Q: The target is a bacterial ABM domain-containing protein: MSNAGDRCIVVAFISPREGAFDQVKEILESVIPDVHEEPGCEFYALHEDTTGRLVFIEAWDSRELWINHTGLSAVATINERTTGLLATEPDVIEMYGLPVGGEKGVVPQTT

The starting nanobody, numbered sequentially along its chain, is: QVQLVESGGGLVQPGRSLRLSCAASGYSLAFSTVAWYRQAPGKQRELVASISFNGYTDYADSVKGRFTISRDNGKNTVYLQMNSLKPEDTAVYYCNVQRQDYWGQGTQVTVSS

Structure prediction before any mutation:
Amino acid sequence: MSNAGDRCIVVAFISPREGAFDQVKEILESVIPDVHEEPGCEFYALHEDTTGRLVFIEAWDSRELWINHTGLSAVATINERTTGLLATEPDVIEMYGLPVGGEKGVVPQTT
Amino acid sequence: QVQLVESGGGLVQPGRSLRLSCAASGYSLAFSTVAWYRQAPGKQRELVASISFNGYTDYADSVKGRFTISRDNGKNTVYLQMNSLKPEDTAVYYCNVQRQDYWGQGTQVTVSS
């Protein structure tokens, strides 16, 4: 699978159950500073979509560094503290660039 | 492409131990419920153990106290520690990611004297 510079781009959809949005948001927010310090983290950015999901958009230097991240304390904290607060399991999608059109065709480097 | 690869099976004597591994590529196990199933010849596939993304485990009655499921997210791998093996544990063991319904090829475990 070819990709732009071996970067691993991730979209993680997190669906709070009814009434749990703020609590889940606070849990996710609490780990972000630590994740920004993890090896290979280019960005780790929380969003709210228009349907009430919380969404991380992420870039990592490599798949290996993203997989390493999933074994560190931030992910463990999220999984433990969101217990009972989610409508479904998180939906987490790893992606690799298919660049077209120069700078506008790639996820920007932010190092 | 998603691939689950089981390993660690073999032929062992009753009372011995084996550790099965399920390593994933093209998919992260960290956010999913992963299960081990087994199927003996001529029998239906049965759930042996499962581990949820947040660490909760469940076991078939026939293996409670003998088998332990665990995960190592940093290695993208789920394990099944099988202690005090019995001839009745003889089967092909399969790794499964429940919601996505991904399956491995299976690894043979044979317990006989």

A: Every structure and binding outcome here is a computed prediction, and none is measured.

Q: Binder F31, in CDR1, rests against target T70, V75 and V92. Should F31→M go into affinity maturation?

A: No, it is predicted to undermine binding severely. The variant finds no reliable binding position, which suggests that flexible methionine cannot stand in for a flat ring on this largely nonpolar patch.

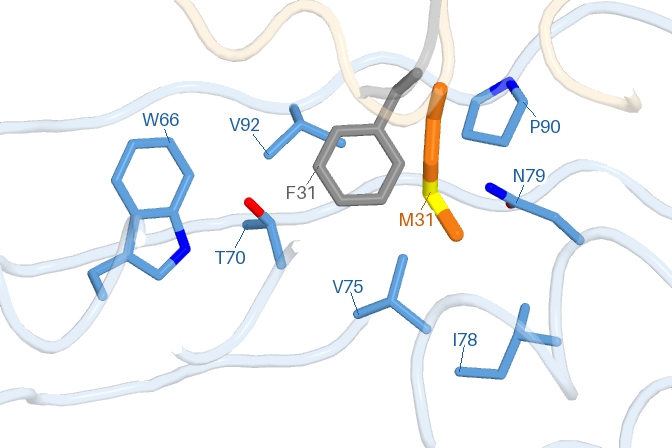
F31→M near target T70, V75 and V92, with the old side chain gray, the new one orange and target residues blue. In every panel, a dashed line is a polar contact in that particular model; the description keeps to bonds found in a majority of the models.

Q: Binder Y27 grazes target R63 and E94, S28 lies against target W66, and T33 hydrogen-bonds to target E89 through backbone and side chain. What do Y27→I, S28→G and T33→I together do to engagement?

A: Predicted engagement is far weaker, with no convincing complex. Losing the threonine hydroxyl may matter, but this trial cannot separate the replacements.

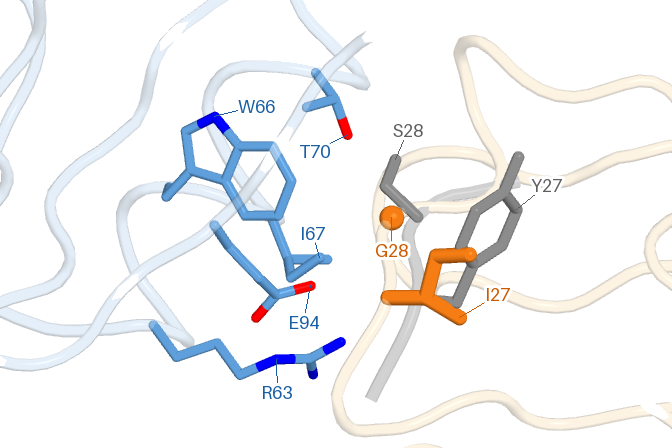
S28→G and Y27→I near target R63, W66 and E94.

Q: Binder A30 touches target T70, and its backbone hydrogen-bonds to target N79. How does A30→D change binding?

A: It sharply erodes predicted binding, leaving the nanobody's placement uncertain. A carboxylate is probably costly to strip of water where a methyl group meets the target helix.

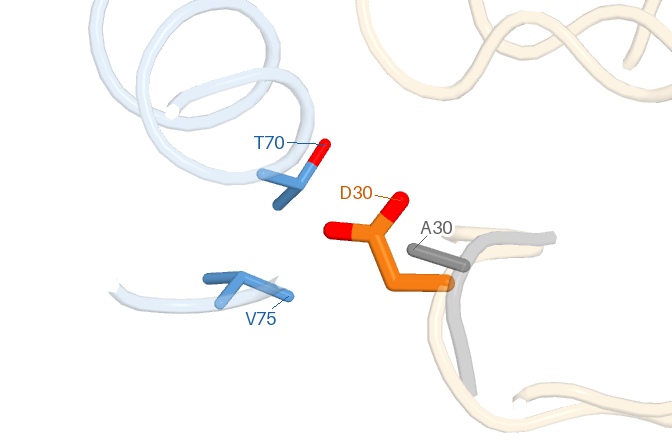
A30→D, overlaid on the baseline's pose, near target T70 and V75.

Q: Binder Y56 leans on target T83, while R99 forms salt bridges with target E89 and D91 and hydrogen-bonds to the backbone of target P90. Does combining A30→D, Y56→L and R99→W strengthen or weaken binding?

A: It is predicted to weaken it greatly, and no dependable complex emerges. A30→D does that alone, so the other replacements cannot be judged.

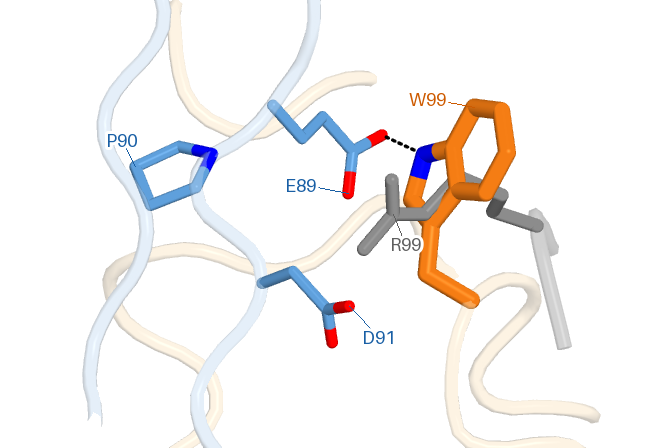
R99→W beside target E89, P90 and D91.

Q: S28→E changes the binder serine lying against target W66. Is this variant a stronger binder than the baseline?

A: No, it is modelled as far weaker, without a settled binding position. A longer, charged side chain may fit poorly beside the tryptophan, with acidic target E94 nearby.

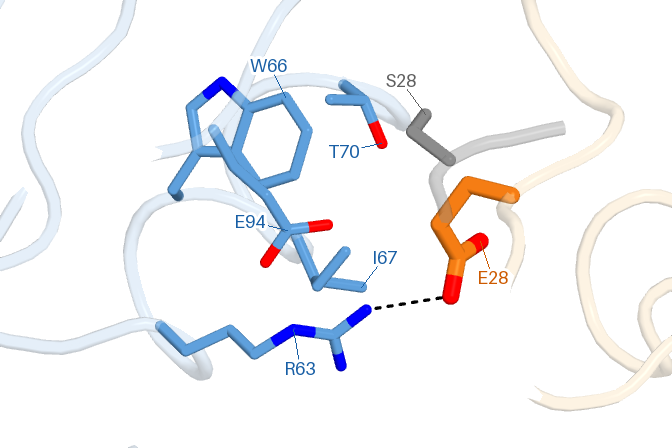
S28→E near target W66, I67 and E94.

Q: Binder F53, in CDR2, sits against target N79, L86, E89 and P90, with a backbone hydrogen bond to N79. Is F53→Y a gain or a loss?

A: A predicted gain, and it becomes the baseline. Tyrosine keeps those contacts except L86, and binder Y27 gains a backbone hydrogen bond to target E94. A hydroxyl may suit this partly polar site, though it shows no new bond of its own.

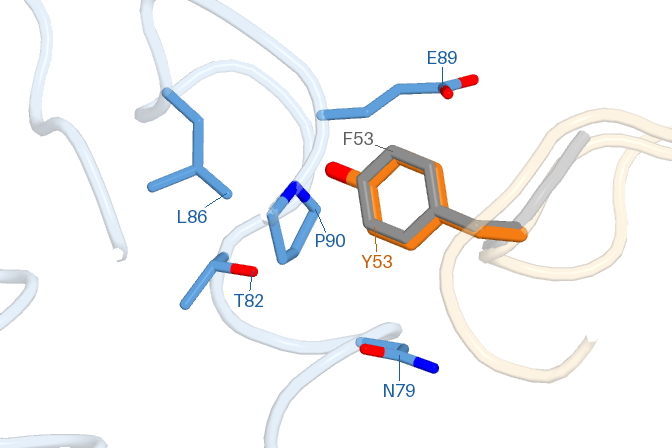
F53→Y among target N79, L86, E89 and P90.

Q: Binder R99, in CDR3, pairs with target E89 and D91 and bonds to the target's P90 backbone. Is R99→K worth taking forward?

A: It is optional, since predicted binding is about the same, and the baseline keeps arginine. Lysine only brushes the acids, and binder F31 loses its contact with target P90, so these interactions seem dispensable.

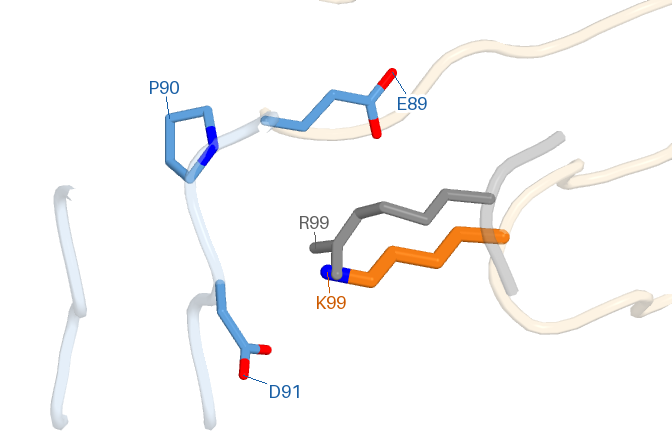
R99→K beside target E89, P90 and D91.

Q: Binder Y53 contacts target N79, E89 and P90. What is the consequence of Y53→L?

A: Much weaker engagement is expected, with no trustworthy placement. Leucine may lack the reach and flat surface to span this site.

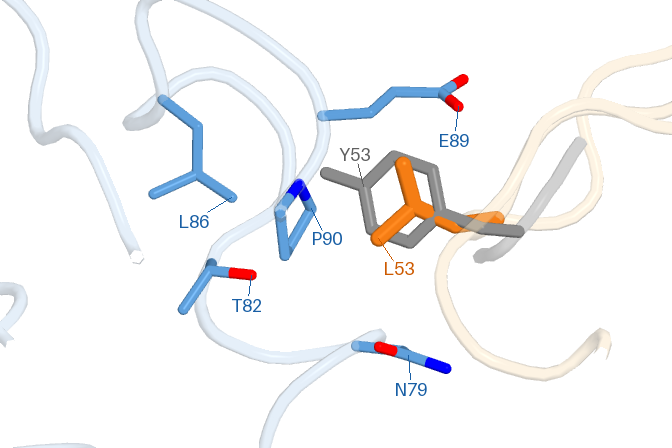
Y53→L among target N79, E89 and P90.

Q: Binder F31 now touches target T70, V75, P90 and V92, Y56 meets target T83, and R99 pairs with target E89 and D91. How do F31→R, Y56→T and R99→L change binding?

A: Together they badly erode computed binding, and the complex is unresolved. Putting charge into the nonpolar patch is a plausible cause, though it is not isolated here.

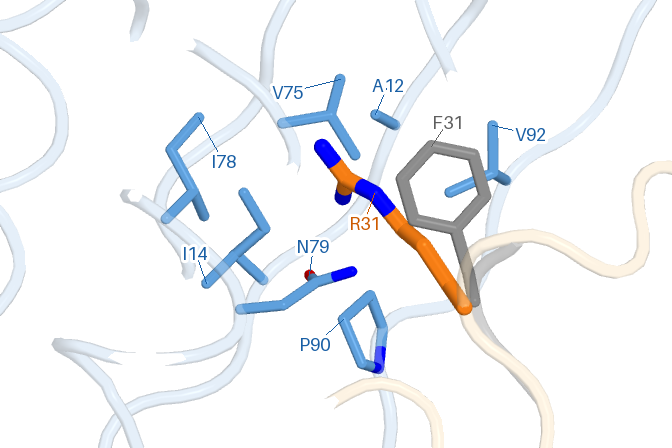
F31→R, overlaid on the baseline's pose, near target V75, I78, P90 and V92.

Q: Does F31→R alone, on that same patch, strengthen or weaken binding?

A: It is predicted to weaken it drastically, again without a reliable complex. This replacement suffices for the loss, probably because it removes the ring and buries a charge.

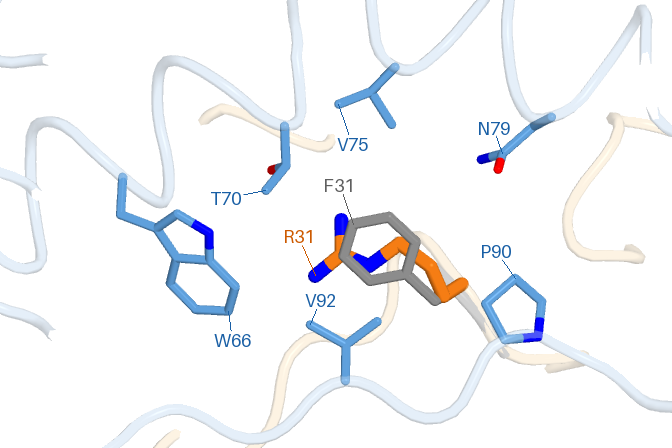
F31→R, overlaid on the baseline's pose, near target T70, V75, P90 and V92.

Q: Binder S28 still lies against target W66. Does S28→I bind more strongly than the baseline?

A: No, it is predicted to be weaker. Isoleucine touches target W66, I67 and T70, and binder R99 gains a hydrogen bond to the target's E89 backbone. These added contacts do not explain the decline, though bulk may strain the loop.

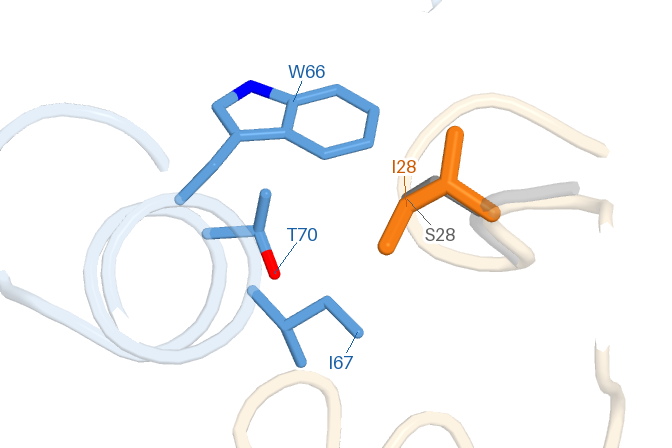
S28→I beside target W66, I67 and T70.

Q: Binder Y27 bonds through its backbone to target E94, F31 covers the patch around target V75, and Y56 meets target T83. Are Y27→F, F31→I and Y56→N together a gain or a loss?

A: A large predicted loss, with no clear binding position. That fits a need for the ring at binder position 31, but the other replacements may contribute.

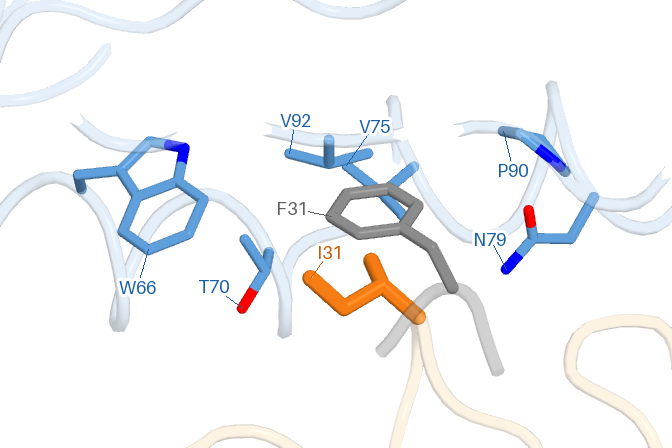
F31→I near target T70, V75, P90 and V92.

Q: Binder G26 only skims target R63 and E94. Should G26→K go forward?

A: Yes, it is predicted to boost binding and joins the baseline. Lysine also just skims those residues, so the contacts offer no explanation. Longer-range attraction to target E94 is one possibility.

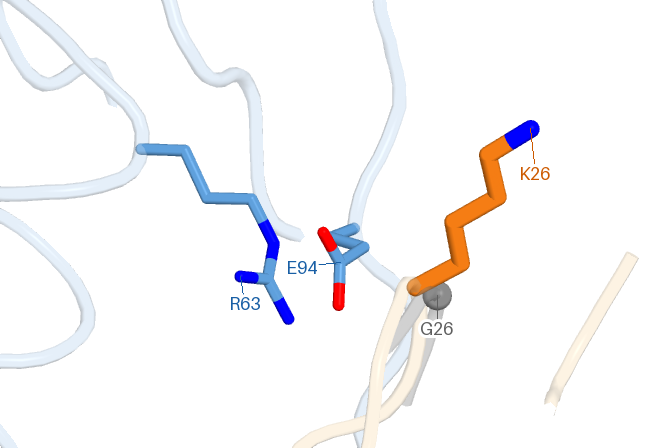
G26→K near target R63 and E94.

Q: Binder S28 touches target W66, S52 has no lasting target contact, and Y53 meets target N79, E89 and P90. What follows from S28→G, S52→T and Y53→R?

A: Predicted engagement is far stronger, and all three enter the baseline. R53 hydrogen-bonds to target N79 and T82 and lies along N79 and P90. G28 grazes target W66, I67 and E94, while T52 makes no steady contact. Binder N54 shifts its packing from target N79 to T83, which binder Y56 leaves. Arginine's reach and polar tip plausibly help, but the credit belongs to the combination.

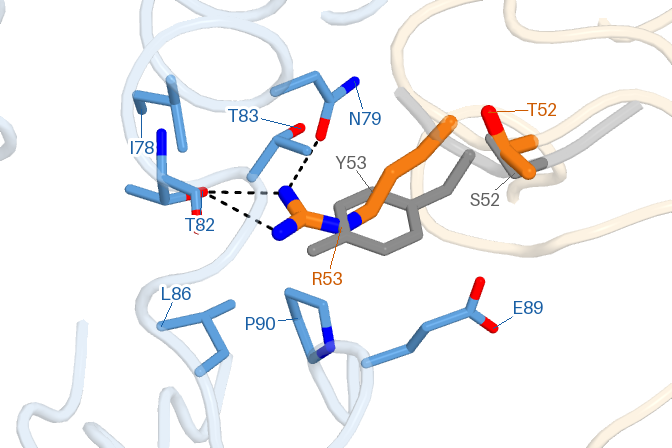
Y53→R and S52→T with target N79, T82, T83 and P90.

Q: Binder S32 makes only glancing contact with target E89. How does S32→G change binding?

A: It heavily erodes modelled binding, leaving no credible complex. So faint a contact does not explain this. Glycine may loosen the loop between binder F31 and T33.

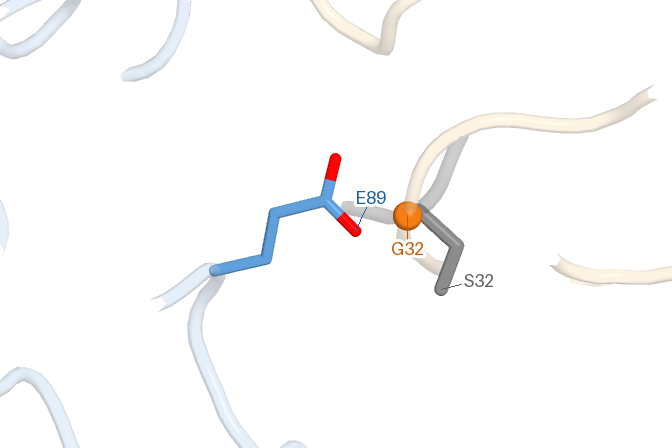
S32→G, overlaid on the baseline's pose, near target E89.

Q: Binder R53 bonds to target N79 and T82 and rests on N79 and P90. Does R53→N strengthen or weaken binding?

A: It is predicted to weaken it greatly. Asparagine keeps the N79 contacts but loses T82 and P90, apparently being too short to bridge the target's helix and loop.

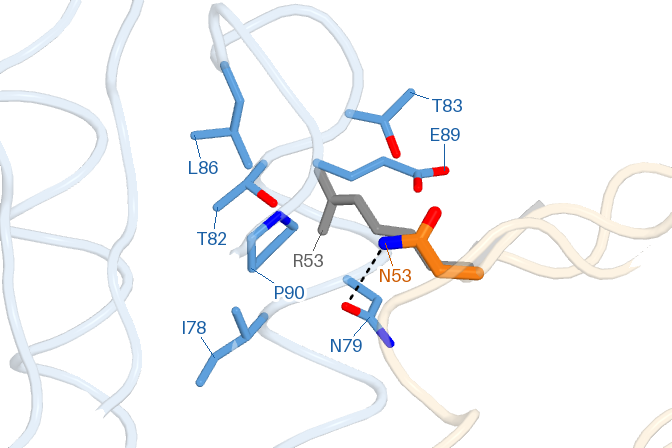
R53→N among target N79, T82 and P90.

Q: Binder G28 grazes target W66, I67 and E94, R53 spans target N79, T82 and P90, and N54 bonds to target T83. Do G28→F, R53→F and N54→Q make a stronger binder?

A: No, the prediction is far weaker. F28 presses on target W66, I67 and T70, F53 touches target E89 and P90 without hydrogen bonds, and Q54 retains target T83. Binder Y27 loses its bond to target E94, and binder A30 loses target T70 and N79. Bulk at position 28 may displace CDR1, compounding the loss of arginine's bonds, but neither effect is isolated.

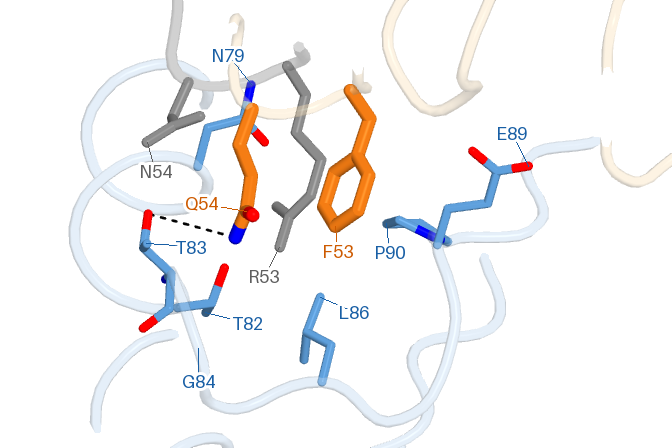
R53→F and N54→Q near target N79, T83, E89 and P90.

Q: Which design is best overall?

A: The one carrying G26→K, S28→G, S52→T and F53→R relative to the start. It is predicted to bind far better, with a confidently modelled interface: QVQLVESGGGLVQPGRSLRLSCAASKYGLAFSTVAWYRQAPGKQRELVASITRNGYTDYADSVKGRFTISRDNGKNTVYLQMNSLKPEDTAVYYCNVQRQDYWGQGTQVTVSS

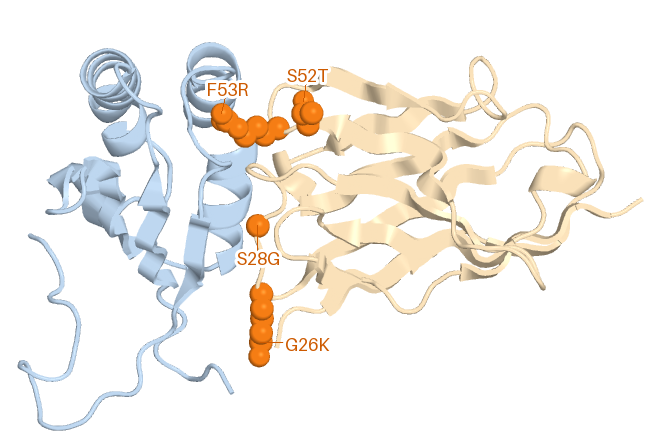
The final complex, with the target pale blue, the binder pale orange and side chains that differ from the start as orange spheres.

Q: What does this target want from a binder?

A: The predictions favor an interface led by CDR1 and CDR2. Binder F31 supplies a ring against target T70, V75, P90 and V92. Binder position 53 favors a long side chain with a polar tip, with arginine reaching target N79, T82 and P90 in the best combination. Around these, hydrogen bonds link binder Y27 to target R63 and E94, A30 to target N79, T33 to target E89, and N54 to target T83. The binder's framework N73 and N76 meet target T70 and I67, respectively.

Elsewhere on the binder, the predictions favor lysine at 26, small residues at 28 and 30, and serine over glycine at 32. R99 pairs with target D91, though lysine seems tolerated there. They disfavor acids at 28 or 30, bulk at 28, methionine or arginine at 31, and leucine or asparagine at 53.